Side-chain swaps in a nanobody designed against the regulatory protein MarR

An arginine on a helix of the target, the regulatory protein MarR from Chloroflexales, meets the starting nanobody in both polar and nonpolar ways: it forms a salt bridge, takes part in a hydrogen bond and offers its long side chain for packing. Nearby lies a patch of leucine, isoleucine, alanine and proline, bordered by polar and charged residues. Nothing described here has been measured; every structure and every effect on binding is a prediction.

The target sequence is: MTESELANATNNPSTLDAIEQMILRISWLAQRQFVQLLDDERFNLTLTQFYTLLHLAQTNGECKMSDLAEATQQSAAALTGVVDRLLDKQLVERTRHERDRRQVMVQVTPRGLALIAAIRQARREQIHAALGHLPAADAERLLELLEGVLTGMSRVLERSETGRLA

The starting nanobody sequence is: QVQLQESGGGLVQAGGSLRLSCAASGNTSNIIFYGWYRQAPGKERELVAGITSSGRTEYADSVKGRFTISRDNAKNTVYLQMNSLKPEDTAVYYCAVLVADRSGRPVLYEYWGQGTQVTVSS

Here is the predicted structure of the unmutated complex.
Amino acid sequence: MTESELANATNNPSTLDAIEQMILRISWLAQRQFVQLLDDERFNLTLTQFYTLLHLAQTNGECKMSDLAEATQQSAAALTGVVDRLLDKQLVERTRHERDRRQVMVQVTPRGLALIAAIRQARREQIHAALGHLPAADAERLLELLEGVLTGMSRVLERSETGRLA
Amino acid sequence: QVQLQESGGGLVQAGGSLRLSCAASGNTSNIIFYGWYRQAPGKERELVAGITSSGRTEYADSVKGRFTISRDNAKNTVYLQMNSLKPEDTAVYYCAVLVADRSGRPVLYEYWGQGTQVTVSS
Repeated sequence: MTESELANATNNPSTLDAIEQMILRISWLAQRQFVQLLDDERFNLTLTQFYTLLHLAQTNGECKMSDLAEATQQSAAALTGVVDRLLDKQLVERTRHERDRRQVMVQVTPRGLALIAAIRQARREQIHAALGHLPAADAERLLELLEGVLTGMSRVLERSETGRLA
Repeated sequence: QVQLQESGGGLVQAGGSLRLSCAASGNTSNIIFYGWYRQAPGKERELVAGITSSGRTEYADSVKGRFTISRDNAKNTVYLQMNSLKPEDTAVYYCAVLVADRSGRPVLYEYWGQGTQVTVSS
């Protein structure tokens, strides 16, 4: 048994513990980089504004403010502020419901969709720049391993959401 | 996966017209937006025109009144009619689409064509 093998035994964080730490660091860095990207003068969005806009983009047609608040896990007051900022930028529009004028409807505009596409392109360029040094075979292997990580994490999340009722 | 194929670029005299086409193929069922973007040497890629799945449009100020975006839903094809072309319109023109995730997650996928050159001579 080598001295390196003995050191591993006595200071033994498992490989899974090291992977867990790396996932946290990558997640933090990726989010920080994305927030900085969104703050660029071309985009000028917060993460919450972008996430709300993204959810609206997936909705076919108009969305009730109450439904959007629930889907984005925002209070009514917080969502109103976010939508006001998006409205000021002409990325969304709002109307009154035809049959119930007390209901406010929101829909993404073509300008909002175009901005999402531009943001996605800019982020793709960031990722390509960060990973462009990897040989093709290494990038393909990394992709396979990351798919395994996502599958495992999704399965754990699914079990938590369907766990026993207390 | 969506694949995009642009066509219709070329060399044209100032004041002339071109019509760009972008055909989408593959898994096209959840396309929510088609866009034409352009990039001149040394410049950032910029939106030229966009059209949503419901037919709503957006144009860059520099092309309003000269360019028209349209769709043929049956062919999954978007067109850019470019009239009154100026030397400043010289660029590589790219087609892009946004595709919604079917699971309802707040994820959009974007796909880009390889681009088609438009050159407007003075």

Residues are numbered sequentially along each chain, without an antibody numbering scheme. At the outset, binder Phe33, Leu47, Thr52 and Leu98 cover the nonpolar surface between target Pro110 and Ala117. Binder Leu108 and Glu110 engage the arginine, Arg120, while binder Glu44, Arg56 and Glu58 pair with target Arg42, Glu93 and Arg111, respectively. Each candidate carries one swap and is compared with the template, the best design up to that point.

The first candidate changes glycine 104 to valine in CDR3, where the glycine only grazes target Gln58. As long as this swap is included, the binder is predicted to outbind the starting design, and the candidate becomes the template. Val104 makes no lasting contact with the target, and binder Ile32 leaves target Ala57, so the contacts do not explain the gain. One possibility is that replacing a flexible glycine restricts the loop to a useful shape.

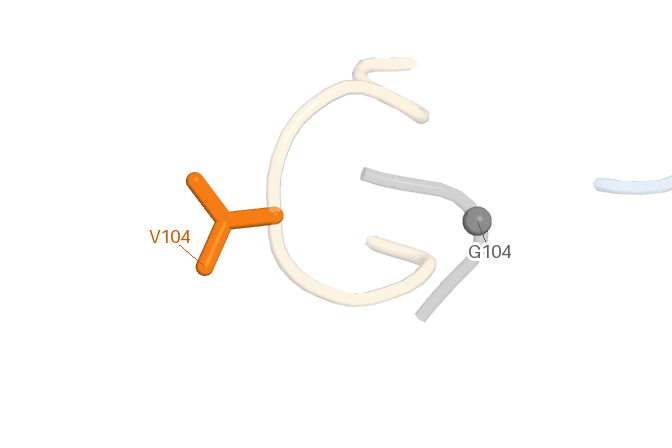
Glycine 104 (gray) to valine (orange), with the old binder overlaid on the new pose and no target residue, blue in other close-ups, near enough to be drawn. The close-ups each come from a single predicted structure, whose polar contacts are dashed; some don't hold up in repeat predictions, and the text doesn't count them.

In the same loop, proline 106 to asparagine replaces another residue that brushes target Gln58. The computed verdict on this variant is an impaired binder, and the proline stays. Asn106 lies against target Leu54 and makes a backbone hydrogen bond to Gln58, while binder Ile32 regains target Ala57. These added contacts offer no evident reason for the decline.

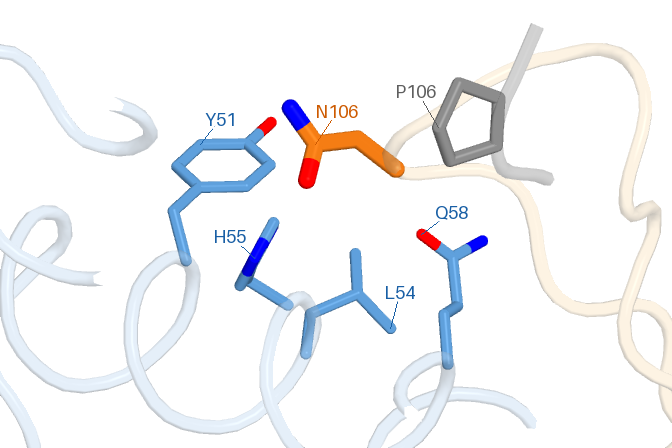
Proline 106 to asparagine, with the old binder overlaid on the new pose, beside target Tyr51, Leu54, His55 and Gln58.

Glutamate 110 to aspartate shortens a CDR3 side chain that, in the template, rests against target Arg120 and Arg124 and forms salt bridges with both. In silico, the swap should raise affinity, and it joins Val104 in the template. Asp110 keeps both salt bridges and the packing against Arg120, although some contacts elsewhere lapse, including that of binder Leu98 with target Ile116. The shorter acid may hold its charge near the arginines with less flexibility to surrender on binding.

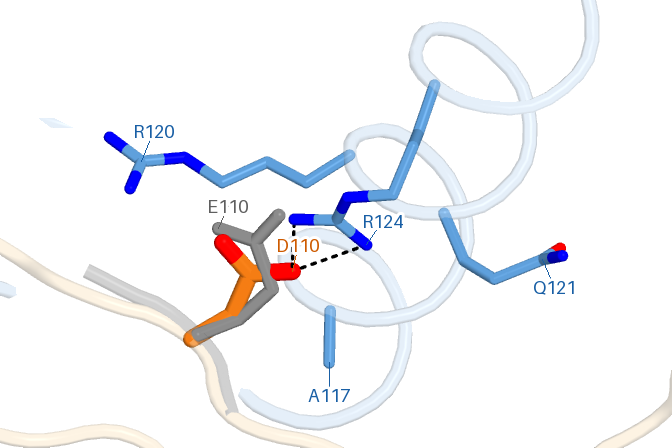
Glutamate 110 to aspartate, with target Ala117, Arg120, Gln121 and Arg124.

In CDR1, phenylalanine 33 to leucine replaces a ring that spans target Pro110, Leu113 and Ala114. Introduced into the binder, the leucine gives a lower predicted affinity and is set aside. It still reaches Leu113 and Ala114 but no longer Pro110, which suggests that a smaller aliphatic group cannot cover the whole patch.

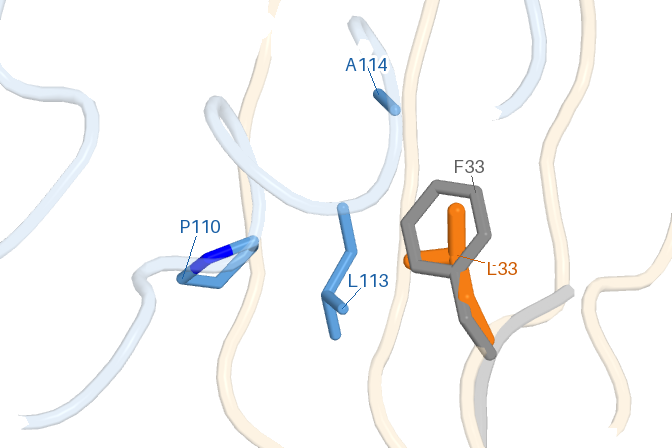
Phenylalanine 33 to leucine, with target Pro110, Leu113 and Ala114.

Phenylalanine 33 to isoleucine removes the same ring from the same target residues. With this swap included, the binder is expected to fall far below the template, which keeps its phenylalanine. Ile33 touches target Pro110 and Leu113 but gives up Ala114. Each aliphatic replacement thus uncovers part of the patch, and branching close to the backbone may make isoleucine the more awkward fit.

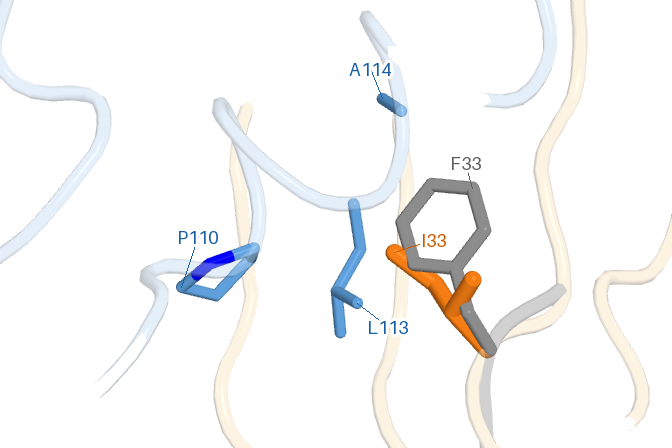
Phenylalanine 33 to isoleucine, with target Pro110, Leu113 and Ala114.

Tyrosine 109 to asparagine alters a CDR3 residue in marginal contact with target Arg120. The modelled verdict is an equivalent binder, and the template is unchanged. Asn109 is just as peripheral to Arg120, so the aromatic ring probably contributes little to the interface.

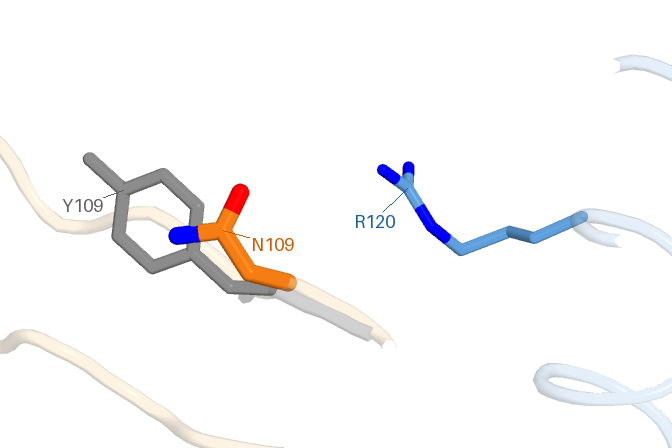
Tyrosine 109 to asparagine, beside target Arg120.

In CDR2, threonine 57 to valine exchanges a hydroxyl for a methyl group on a residue that skims target Pro110. By computation, this should not alter affinity, and the threonine is retained. Val57 also just skims the proline. Neighbouring binder Arg56 gains a hydrogen bond to the backbone of target Val108, apparently without net benefit.

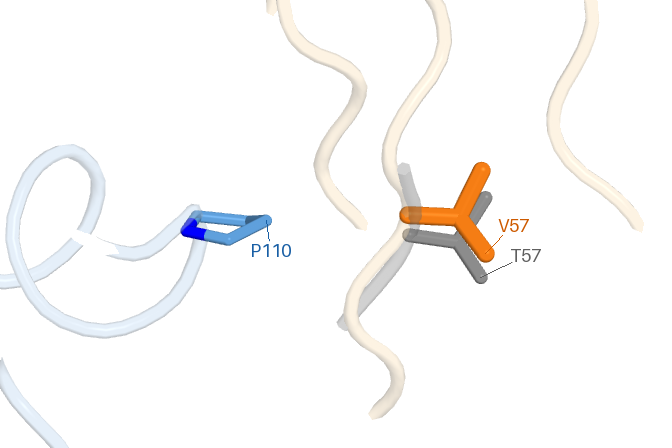
Threonine 57 to valine, beside target Pro110.

Threonine 52 to aspartate places a charge at a CDR2 position that sits against target Pro110. Once the swap is introduced, predicted affinity is conserved, and the template stands. Asp52 makes only glancing contact with target Pro110 and Leu113. Either the threonine's packing matters little, or contacts recovered elsewhere, such as binder Leu98 with target Ile116, make up for it.

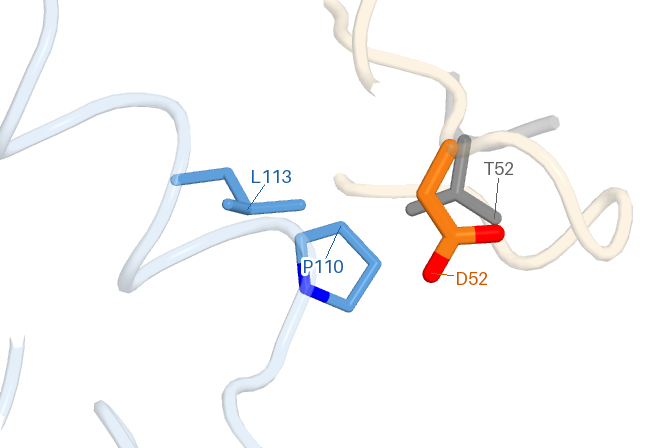
Threonine 52 to aspartate, with target Pro110 and Leu113.

Leucine 98 to phenylalanine enlarges a CDR3 residue seated on target Leu113 and Ala117. So long as it carries this swap, the binder is predicted to underperform the template by a wide margin, and Leu98 remains. The ring adds contacts with target Ile116 and Arg120, but binder Tyr37 loses its hydrogen bond to the backbone of target Ala114, and binder Trp112 parts from Ala117. The extra bulk plausibly props the framework away from the helix.

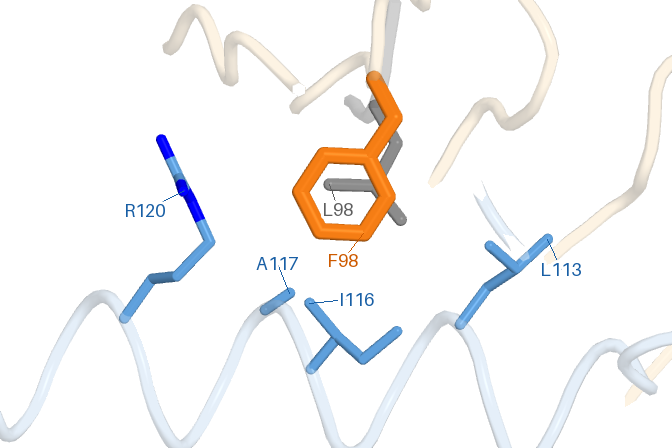
Leucine 98 to phenylalanine, with target Leu113, Ile116, Ala117 and Arg120.

Proline 106 to lysine revisits a CDR3 residue that, in the present template, leans on target Gln58. This variant is entered as an equivalent binder in prediction and is not carried forward. Lys106 makes a backbone hydrogen bond to Gln58, while binder Phe33 loses touch with target Pro110. Since lysine is tolerated, the earlier cost of asparagine is unlikely to come simply from removing the proline ring.

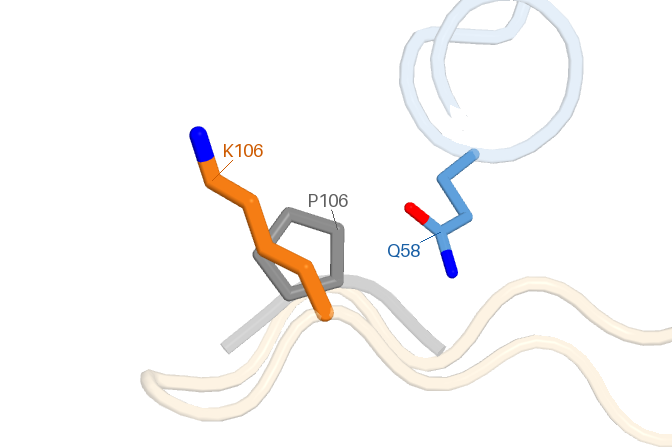
Proline 106 to lysine, beside target Gln58.

Tyrosine 109 to phenylalanine removes the hydroxyl from the CDR3 residue at the fringe of target Arg120. In silico, affinity should be unaffected, and the tyrosine stays. Phe109 has no persistent target contact. Elsewhere, binder Pro106 gains target Leu54 and binder Leu108 loses its backbone hydrogen bond to Arg120, among other changes that seem to balance out.

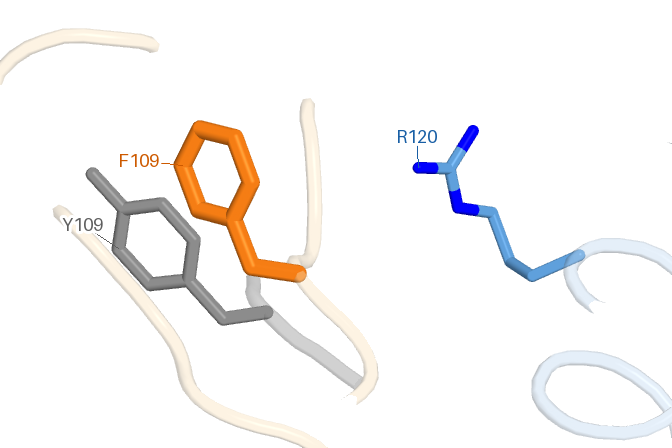
Tyrosine 109 to phenylalanine, beside target Arg120.

Threonine 52 to tyrosine puts a large ring in place of the small CDR2 side chain resting on target Pro110. Built into the binder, it gives a severely compromised predicted affinity and is discarded. The pose shifts, leaving Tyr52 in faint contact with target Ala57, Asn60, Val108 and Leu113. Binder Phe33 comes off target Pro110 and Ala114, and binder Tyr37 loses its hydrogen bond. Given that aspartate is tolerated here, size is the likely difficulty.

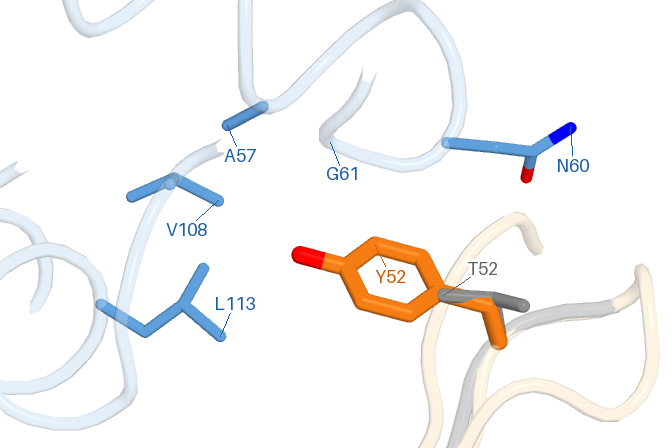
Threonine 52 to tyrosine, with the old binder overlaid on the new pose, among target Ala57, Asn60, Gly61, Val108 and Leu113.

Aspartate 110 to leucine substitutes a nonpolar group for the CDR3 acid paired with target Arg120 and Arg124. With leucine present, the binder is expected to underperform the template, so the aspartate is kept. Leu110 lies against target Ala117, Arg120 and Gln121, but the salt bridges are gone, as is the hydrogen bond from binder Tyr37. Nonpolar contact appears to be a poor substitute for charge pairing here.

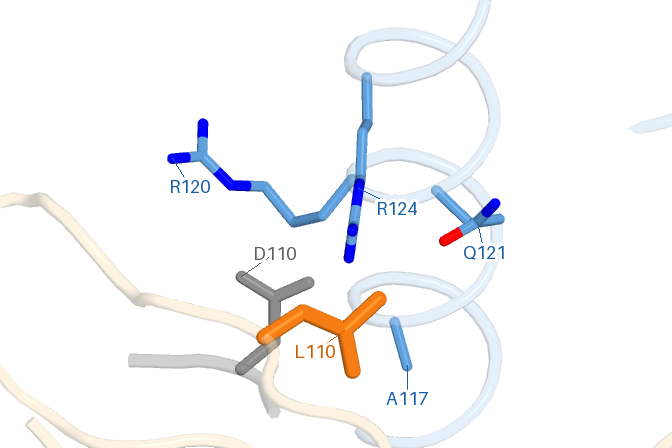
Aspartate 110 to leucine, with target Ala117, Arg120, Gln121 and Arg124.

Leucine 108 to tryptophan changes a CDR3 residue that nestles against target Leu54 and makes a backbone hydrogen bond to Arg120. The predicted verdict is a greatly impaired binder, and the template is unchanged. Trp108 reaches target Phe50, Leu54, Ile116 and Arg120, but the hydrogen bond disappears and binder Arg102 no longer rests on target Asn60. Accommodating the indole probably displaces the loop.

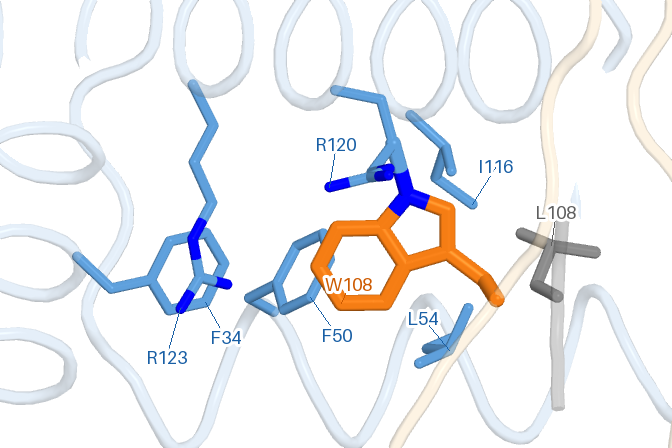
Leucine 108 to tryptophan, with the old binder overlaid on the new pose, among target Phe34, Phe50, Leu54, Ile116, Arg120 and Arg123.

Leucine 108 to tyrosine brings a different ring to the same position by target Leu54 and Arg120. In the model, this should lower affinity, though less than tryptophan does, and the leucine stays. Tyr108 preserves the backbone hydrogen bond to Arg120 and adds others to the backbone of target Leu54, Ala57 and Gln58, yet binder Arg102 again loses target Asn60. Both rings may crowd the loop, with the preserved bond perhaps softening the cost of tyrosine.

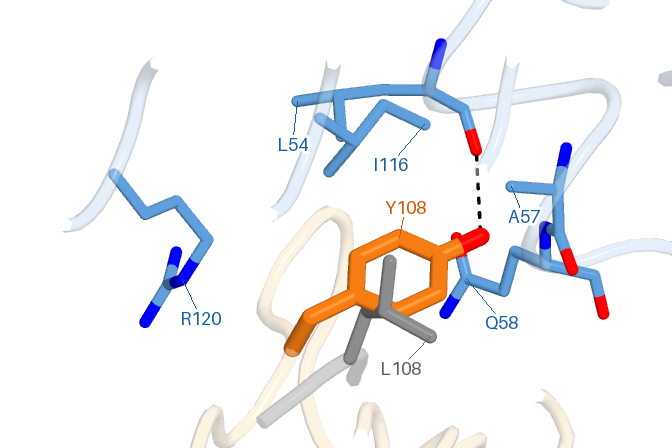
Leucine 108 to tyrosine, with target Leu54, Ala57, Gln58, Ile116 and Arg120.

Threonine 57 to isoleucine adds nonpolar bulk to the CDR2 residue at the edge of target Pro110. With this swap included, the binder is predicted to track the template closely, and the swap is not adopted. Ile57, like valine before it, scarcely meets the proline, which suggests that this position lies largely outside the interface.

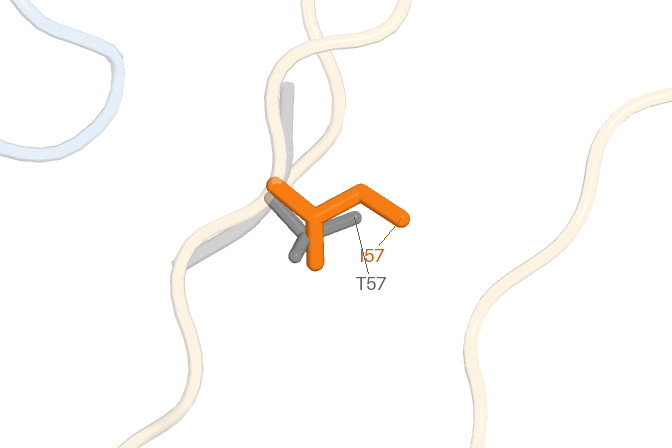
Threonine 57 to isoleucine, with no target residue near enough to be drawn.

The best design overall combines glycine 104 to valine with glutamate 110 to aspartate. It is predicted to bind far better than the starting nanobody, and its interface is modelled with confidence.

Its sequence is: QVQLQESGGGLVQAGGSLRLSCAASGNTSNIIFYGWYRQAPGKERELVAGITSSGRTEYADSVKGRFTISRDNAKNTVYLQMNSLKPEDTAVYYCAVLVADRSVRPVLYDYWGQGTQVTVSS

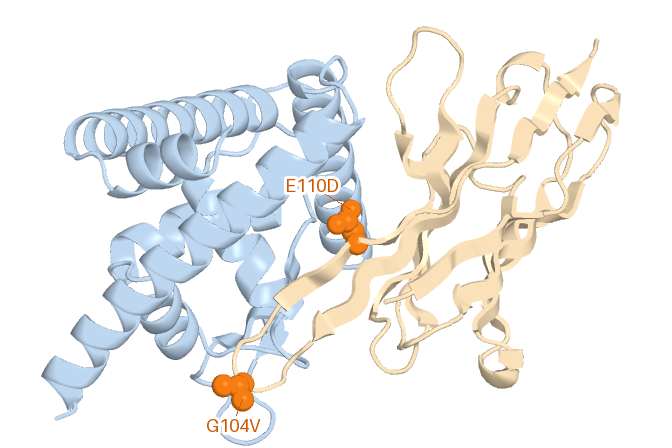
The whole final complex, with the target in pale blue, the binder in pale orange and the changed side chains, Val104 and Asp110, as orange spheres.

The predictions favor a closely fitted nonpolar centre: a broad aromatic ring at binder position 33 over target Pro110, Leu113 and Ala114, a leucine at 98 against target Leu113 and Ala117, and a leucine at 108 against target Leu54. Beside it they favor an acid at binder position 110, preferably aspartate, facing target Arg120 and Arg124. Valine is preferred to glycine at binder position 104, for reasons the contacts leave open. The salt bridges of binder Glu44, Arg56 and Glu58 and the hydrogen bond of Tyr37 are present in the best design, although no swap tests them directly.

Binder positions 57 and 109 tolerate the replacements tried, without predicted gain. The swaps to avoid in the binder are aromatic rings at 52, 98 and 108, smaller aliphatic groups at 33, asparagine at 106 and a nonpolar residue at 110. On this surface, a larger side chain often touches more of the target while disturbing its neighbours' contacts, and the predictions favor preserving the existing fit.